# Stepwise substitution of an antibody Fv against a RelE/StbE family toxin

The target was a RelE/StbE family addiction module toxin, represented by this sequence: MKYSLMYSEKAQKQLNKLDNSMKSKILKYIDQNLFDTDNPKKFGKPLRYNLKGFWRYRVENYRIIVKIEESELVILIVQIDKRDKIYI

The starting binder was an antibody Fv with these variable domains: VH: QVQLVQSGAEVKKPGASVKVSCKASGYTFEYYSFNWMRQAPGQGLEWMGWIRIYSGVATYADKFQGRVTFTLDTSISTAYMELSRLRSDDTAVYYCARMDVIGYYKPNIFDIWGQGTLVTVSS VL: DVVMTQSPLSLPVTLGQPASISCRSSQSLLSKIVPINLHWYLQKPGQSPQLLIYLVSKRASGVPDRFSGSGSGTDFTLKISRVEAEDVGVYYCMQSRYRPFTFGQGTKLEIK

Backbone model:
């Protein structure tokens, strides 16, 4: 079963602020590992405490935070920022 | 100016193959995926599938699986659709359209369409 | 596959009068975490389709405010408050929540 992938408004704004080099690296990672995946958790780690369905992925010093809704087969990219700026 | 320009009309016999090109200009090619639709004469639109830029992986609607191939040539900003074992009911206008991979809420919309390519399959 | 059913399929309208097009999906497009991916396209005679309304109710760039969209779940509506000559063409709803992406049959709007 393949997941649909969508971006939150926050994640889109964060991507658009990145320089083209980092933007391309993050988009390539998402395309290769998250888009149309049947195993969205494969390279991710769950966020701890009270954040059911939230997962994080790493690209250099950036983190990609997603919400996985298994019942709908949807991955929502919620946030993309440096690891010290991730805030839910 | 942002546009998608498709190759010209084709006339084919049943059993042949057709390859339609879609050349992008006026924007950053790698921020969009390519979608293919077709429209039989006097009928509605049908999604055939898409191809992702970074992975090069294509997804085909089940109806076309096994007969259609999507490819890219990123050096000339061009997408291709090849449909094999043509039948008379494959006569249609074929459209390419772009879909923003990071657009607002990534709504999976087709904001720019090519002009269409008529493929006629007749004996 | 999600079947999109439009009504009416043919819509003759007097210039200056309102028009309404219905679109129904065979399953709910509602989501807990993403917006409803229901969109409207217009194909004017001899042209490629063009985006008109996206995410149910948002007008694409350059689309006049006489066009509006509404709905949720399985039932969606496109309205034109006052039909003009340039509105002639075939209107399609499309869902892109589930693959394959699917279009309605089209509603041909004509001036009578």
């Amino acid at each position: 079963m393949k997941y649909s992938l969508m971006y939150s408004e926050k994640a889109q704004k964060q991507l658009n602020k990145l320089d083209n080099s980092m933007k391309s690296k993050i988009l390539k990672y998402i395309d290769q590992n998250l888009f149309d995946t049947d195993n969205p958790k494969k390279f991710g780690k769950p966020l701890r405490y009270n954040l059911k369905g939230f997962w994080r992925y790493r690209v250099e010093n950036y983190r990609i935070i997603v919400k996985i809704e298994e019942s709908e087969l949807v991955i929502l990219i919620v946030q993309i920022d440096k690891r010290d700026k991730i805030y839910i | 100016q942002v546009q998608l320009v498709q190759s010209g009309a084709e006339v084919k016999k049943p059993g042949a193959s057709v390859k339609v090109s879609c050349k992008a200009s006026g924007y950053t090619f790698e921020y969009y995926s390519f979608n293919w639709m077709r429209q039989a004469p006097g009928q509605g639109l049908e999604w055939m599938g898409w191809i992702r830029i970074y992975s090069g992986v294509a997804t085909y609607a089940d109806k076309f699986q096994g007969r259609v191939t999507f490819t890219l040539d990123t050096s000339i900003s061009t997408a291709y659709m090849e449909l094999s074992r043509l039948r008379s009911d494959d006569t249609a206008v074929y459209y390419c359209a772009r879909m923003d991979v990071i657009g607002y809420y990534k709504p999976n919309i087709f904001d720019i369409w090519g002009q269409g390519t008529l493929v006629t399959v007749s004996s | 596959d999600v079947v999109m059913t439009q009504s009416p399929l043919s819509l003759p309208v007097t210039l200056g009068q309102p028009a309404s097009i219905s679109c129904r999906s065979s399953q709910s497009l509602l989501s807990k975490i993403v917006p409803i991916n229901l969109h409207w396209y217009l194909q004017k005679p001899g042209q490629s389709p063009q985006l008109l309304i996206y995410l149910v109710s948002k007008r694409a760039s350059g689309v006049p405010d006489r066009f509006s969209g509404s709905g949720s779940g399985t039932d969606f509506t496109l309205k034109i408050s006052r039909v003009e000559a340039e509105d002639v063409g075939v209107y399609y709803c499309m869902q892109s929540r589930y693959r394959p992406f699917t279009f309605g049959q089209g509603t041909k709007l004509e001036i009578k």

Residues are numbered sequentially along each chain, not by an antibody scheme, and binder residues are marked heavy or light. All structures and binding effects described here were computed, and none was measured.

The site spanned helices, strands and loops. The heavy chain covered the target's helical residues from Glu9 to Asp31 and its loop residues Phe35 and Asp36. Light CDR-L1 lay over the target's strand residues Met6, Lys67, Glu69, Val74 and Leu76 and reached Glu72. Each step modified the best design so far, called the incumbent, and was compared with it.

## Step 1: heavy R52Y/Y54G

Heavy R52Y/Y54G, in CDR-H2, lowered predicted affinity and was not kept. Tyrosine at heavy position 52 still rested against target Asp31 and Phe35 but could not reproduce the arginine's salt bridge to Asp31. Heavy Gly54 lost the tyrosine's packing against target Leu27, Lys28 and Asp31, along with a backbone hydrogen bond to Asp31. Either loss could have been responsible.

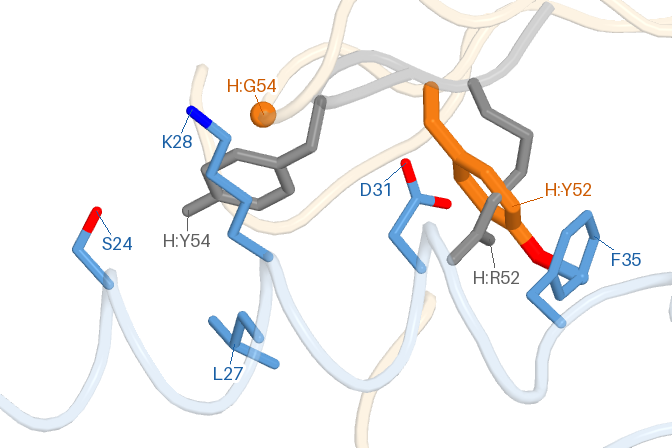
Heavy R52Y/Y54G near target Leu27, Lys28, Asp31 and Phe35, with old side chains gray, new ones orange and target residues blue. Throughout, dashed lines are the polar contacts of just the one model drawn; only those that persist from model to model count as bonds in the text.

## Step 2: light V34I

Predicted affinity was higher with light V34I, and this design became the incumbent. In CDR-L1, valine had touched target Met6 and Leu76, whereas isoleucine met Met6 and Val74. Light Pro35 also settled against Met6, and several heavy-chain contacts rearranged. The extra methylene plausibly fitted this hydrophobic strand surface more closely.

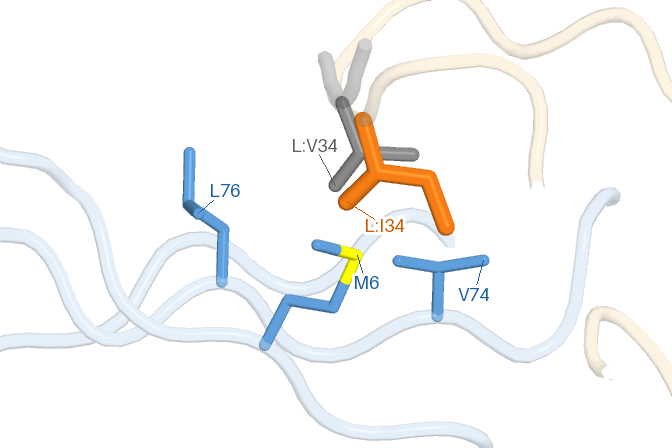
Light V34I with target Met6, Val74 and Leu76.

## Step 3: light S31G

Light S31G gave a much lower predicted affinity and was discarded. The CDR-L1 serine had formed a hydrogen bond with target Glu72, which glycine only grazed. Removing the hydroxyl deprived the carboxylate of a partner, and glycine may also have loosened the loop.

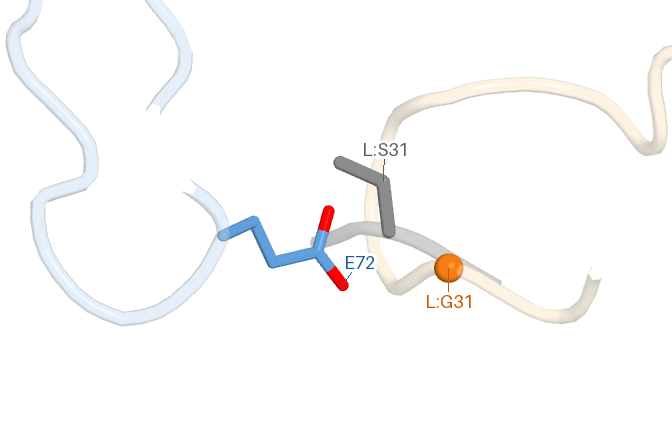
Light S31G beside target Glu72.

## Step 4: heavy Y104F/light I33P

With heavy Y104F/light I33P, predicted affinity was far lower, so the incumbent stood. Light Ile33 had spanned target Lys67, Glu69, Val74 and Leu76, but proline merely brushed Met6. In CDR-H3, heavy Phe104 exchanged the tyrosine's packing against target Gln12 and Asn16 for contact with Glu9 and a backbone hydrogen bond to Gln12. The vacated strand surface was a likely cost, although this step could not separate the substitutions.

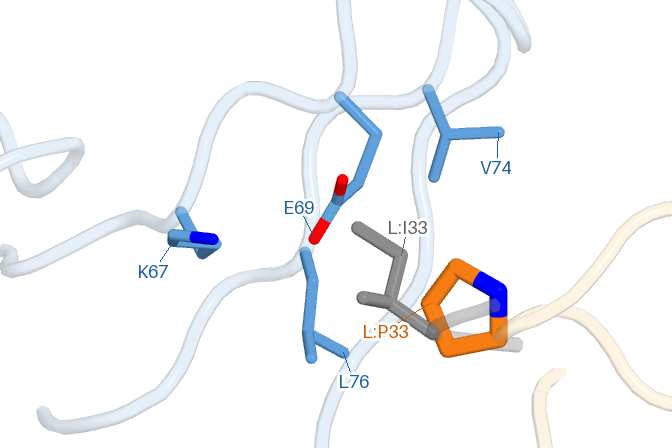
Light I33P with target Lys67, Glu69, Val74 and Leu76.

## Step 5: heavy I102F/light S31R

The pair heavy I102F/light S31R lowered predicted affinity and was set aside. Heavy Ile102 in CDR-H3 had contacted target Gln12, Leu15 and Leu27, while phenylalanine lay against Tyr7 and Leu27. Light Arg31 replaced the serine's hydrogen bond to target Glu72 with bonds to that residue's backbone and to Ser4. The binder also shifted on the target, perhaps to accommodate the larger side chains.

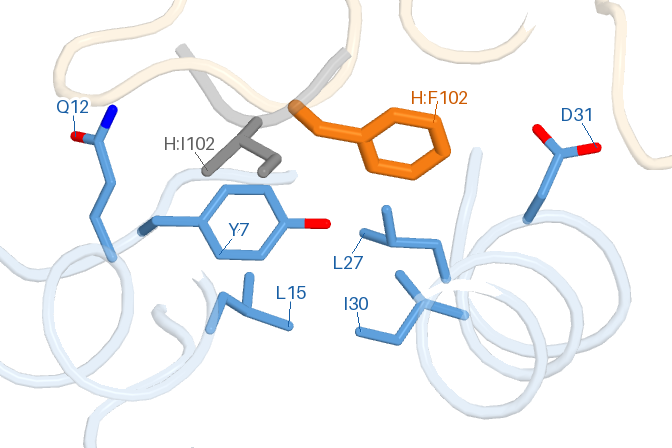
Heavy I102F among target Tyr7, Gln12, Leu15 and Leu27.

## Step 6: heavy S55G/heavy T59P/light N37S

Predicted affinity was lower for heavy S55G/heavy T59P/light N37S, and none was retained. In CDR-H2, heavy Ser55 and Thr59 had hydrogen-bonded to target Asp31 and Asp36, respectively. Their replacements lacked hydroxyls and hardly reached the aspartates, which may explain the decline. Light position 37 made only marginal contact with target Met6 before and after.

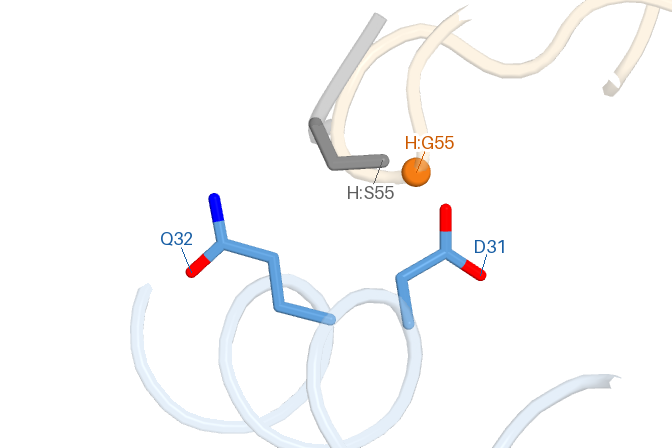
Heavy S55G beside target Asp31 and Gln32.

## Step 7: light I33P

On its own, light I33P lowered predicted affinity and was rejected. Proline kept contact with target Val74 and met Glu72, but relinquished Lys67, Glu69 and Leu76 as the binder moved. Its short, constrained ring probably could not cover the strands as isoleucine had. The penalty was smaller than in step 4, suggesting that heavy Y104F had added to the loss in that pairing.

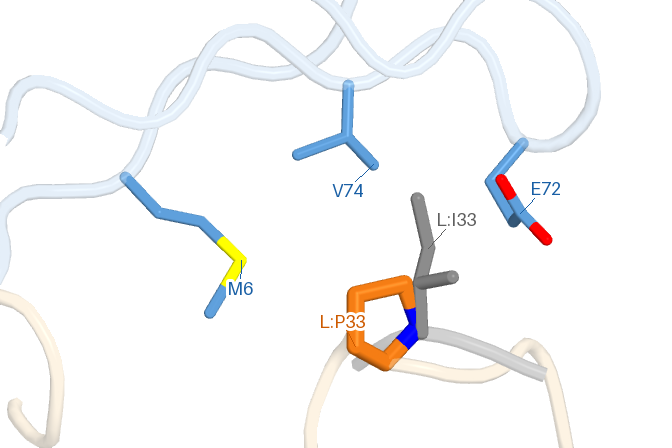
Light I33P with target Met6, Glu72 and Val74, the old binder superposed on the new pose.

## Step 8: light S31R

Light S31R alone left predicted affinity about the same, and the incumbent remained. Arginine again bonded to target Ser4 and the Glu72 backbone, apparently compensating for the serine's bond as glycine could not. This pointed to heavy I102F as the likelier liability in step 5. The binder shifted, and heavy Trp50 and Arg52 lost interactions with target Asp36, so those losses did not necessarily carry a net penalty.

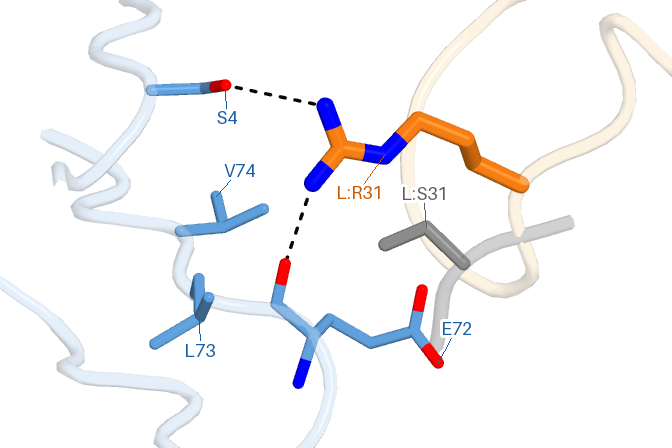
Light S31R with target Ser4, Glu72, Leu73 and Val74.

## Step 9: heavy Y54P

Heavy Y54P resulted in lower predicted affinity and was dropped. The tyrosine had lain along the target helix, across Ser24, Leu27, Lys28 and Asp31, whereas proline reached only Leu27. As with glycine in step 1, a small residue seemed unable to replace the broad surface of the aromatic ring.

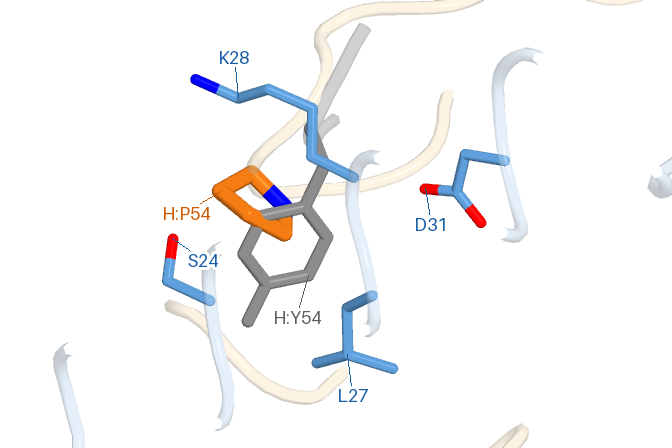
Heavy Y54P alongside target Ser24, Leu27, Lys28 and Asp31.

## Step 10: heavy W50R/light R97G

Predicted affinity was much lower after heavy W50R/light R97G, which was not carried forward. Arginine at heavy position 50 in CDR-H2 still touched target Phe35 but lost the tryptophan's packing and hydrogen bond with Asp36. In CDR-L3, light Arg97 had made a salt bridge to target Glu72 and hydrogen bonds to its backbone and to Ser4; glycine preserved none of these. Both changes removed partners of acidic residues, and their shares of the penalty were unresolved.

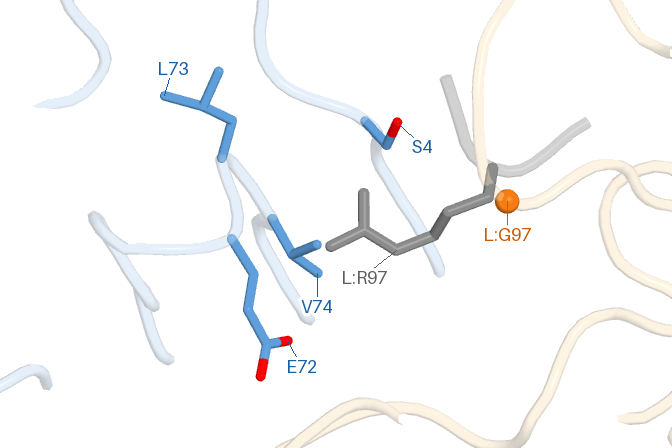
Light R97G with target Ser4, Glu72, Leu73 and Val74.

## Step 11: heavy V57L/light K32S

Heavy V57L/light K32S gave higher predicted affinity, and both substitutions entered the incumbent. Light Ser32 retained the lysine's backbone hydrogen bond to target Glu72 and replaced its packing with a further hydrogen bond, as suits a hydroxyl near a carboxylate. Heavy Leu57 in CDR-H2 just reached target Gln32, where valine had made no steady contact, and heavy Thr59 gained contact with target Lys2. The new bond was a plausible contributor, but neither substitution was tested alone.

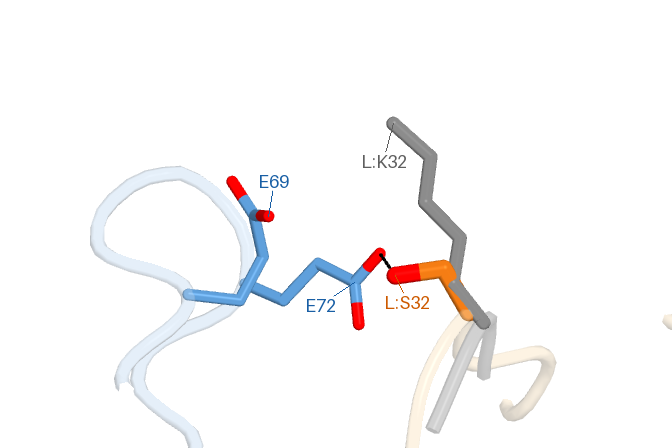
Light K32S beside target Glu69 and Glu72.

## Step 12: heavy Y31F/F34I/K106Q

The combination heavy Y31F/F34I/K106Q had far lower predicted affinity and was discarded. In CDR-H1, heavy Phe31 lay against target Asn20, Lys23 and Leu27 but lacked the tyrosine's hydrogen bond to Lys23. Heavy Gln106 in CDR-H3 gained bonds to the backbone of target Leu5 and Met6, while heavy Trp50 and Arg52 lost interactions with Asp36. Heavy position 34 had no steady target contact in either form, so any effect there was presumably indirect.

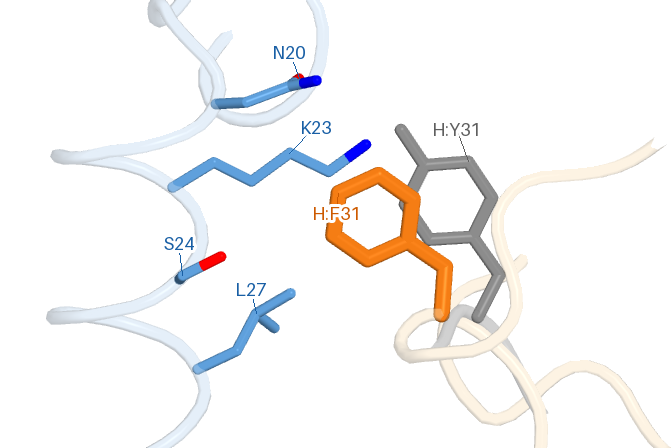
Heavy Y31F with target Asn20, Lys23, Ser24 and Leu27.

## Step 13: heavy Y31F

Made singly, heavy Y31F lowered predicted affinity, leaving the incumbent in place. Without the hydroxyl, the ring lost its hydrogen bond to target Lys23 and scarcely touched that residue. The hydroxyl therefore appeared useful, while the larger loss in step 12 suggested an additional cost from the accompanying substitutions.

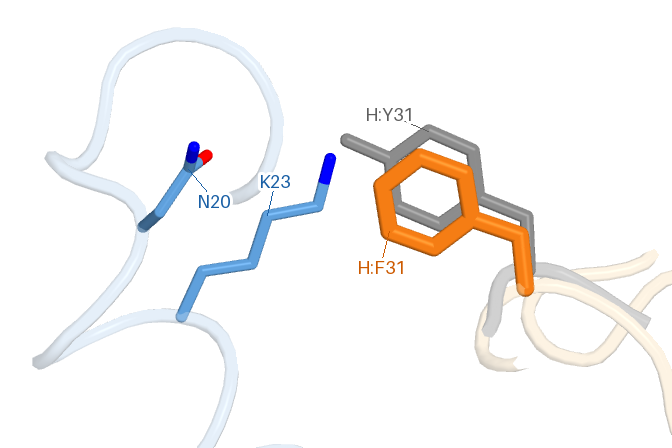
Heavy Y31F beside target Asn20 and Lys23.

## Step 14: light N37L

Predicted affinity was essentially unchanged by light N37L, so the incumbent was retained. The CDR-L1 leucine rested against target Met6, which asparagine had only skimmed. Elsewhere, heavy Tyr104 gained a backbone hydrogen bond to target Gln12, and light Arg97 lost packing against Glu72. A chemically well-matched hydrophobic contact thus brought no evident net benefit.

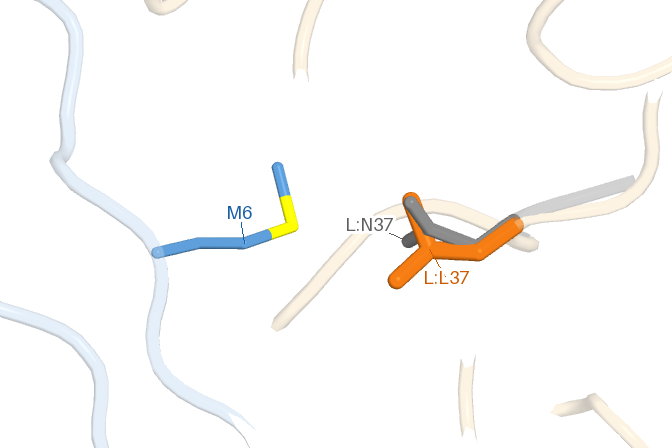
Light N37L beside target Met6.

## Step 15: heavy R52I

Heavy R52I made predicted affinity much lower and was rejected. In the incumbent, the arginine lay against target Asp31 and Phe35 and formed a salt bridge with Asp36. The variant could not be placed reliably on the target, so its contacts could not be interpreted. Together with step 1, the result suggested that this acidic region suited a long, positively charged side chain.

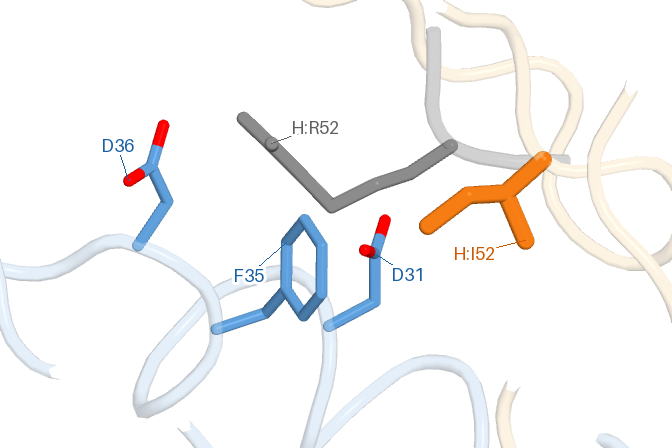
Heavy R52I with target Asp31, Phe35 and Asp36.

## Step 16: heavy G103S/heavy Y105E/light N37L

Predicted affinity was higher with heavy G103S/heavy Y105E/light N37L, and all three were kept. In CDR-H3, heavy Glu105 hydrogen-bonded to target Gln12, whereas the tyrosine had made no steady contact, although it also brought a negative charge close to target Glu9. Heavy Ser103, like the glycine, only grazed Gln12, and light Leu37 again met target Met6. Because light N37L alone had been neutral, the gain probably required one or both heavy substitutions, possibly through the bond to Gln12.

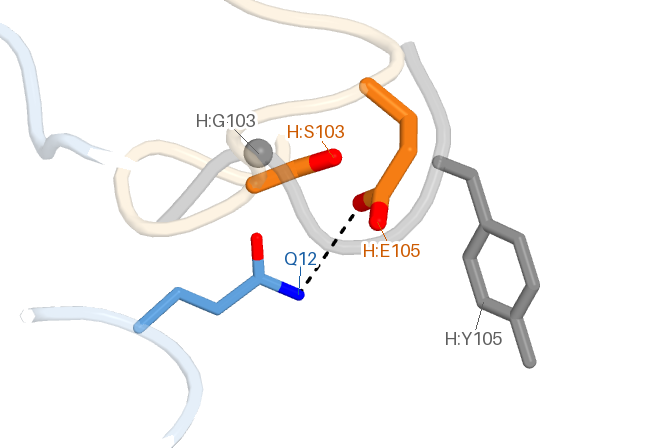
Heavy G103S/Y105E near target Gln12, the old binder superposed on the new pose.

## The resulting design and the target's preferences

The best design overall was the one produced in step 16: VH: QVQLVQSGAEVKKPGASVKVSCKASGYTFEYYSFNWMRQAPGQGLEWMGWIRIYSGLATYADKFQGRVTFTLDTSISTAYMELSRLRSDDTAVYYCARMDVISYEKPNIFDIWGQGTLVTVSS VL: DVVMTQSPLSLPVTLGQPASISCRSSQSLLSSIIPILLHWYLQKPGQSPQLLIYLVSKRASGVPDRFSGSGSGTDFTLKISRVEAEDVGVYYCMQSRYRPFTFGQGTKLEIK

It carried heavy V57L/G103S/Y105E and light K32S/V34I/N37L. Its predicted affinity was far higher than that of the starting Fv, and its interface was modelled with confidence.

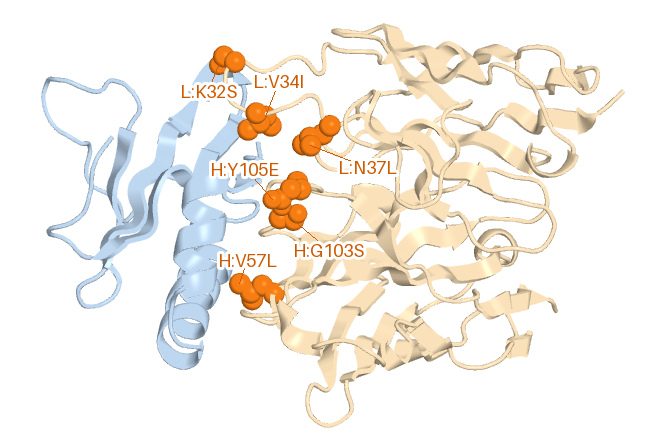
The final complex, with the target pale blue, the binder pale orange and side chains that differ from the start shown as orange spheres.

Over the target's strands, the predictions favored branched hydrophobic side chains, with light Ile33 spanning Lys67, Glu69, Val74 and Leu76, and light Ile34 covering Met6 and Val74. Around target Glu72 they favored hydrogen-bond donors and positive charge, supplied by light Ser31, Ser32 and Arg97. Arginine was also tolerated at light position 31.

At target Asp31, Phe35 and Asp36, the favored arrangement combined heavy Arg52 with the aromatic Trp50 and the small polar Ser55 and Thr59, while heavy Tyr54 covered the adjoining helix. In CDR-H3, the aliphatic heavy Ile102 met target Tyr7 and Leu15, and heavy Tyr104 and Glu105 bonded to target Gln12. Of these heavy residues, only Arg52 and Tyr54 were tested singly, so the other preferences were less certain.

The predictions disfavored proline at light position 33 or heavy position 54, glycine at light position 31, and an uncharged replacement for heavy Arg52. They also disfavored removing the hydroxyl of heavy Tyr31, although that residue was not among the final model's steady contacts. Added contacts alone did not ensure higher predicted affinity, and the favored designs preserved the polar partners of the target's acidic residues while refining the fit around them.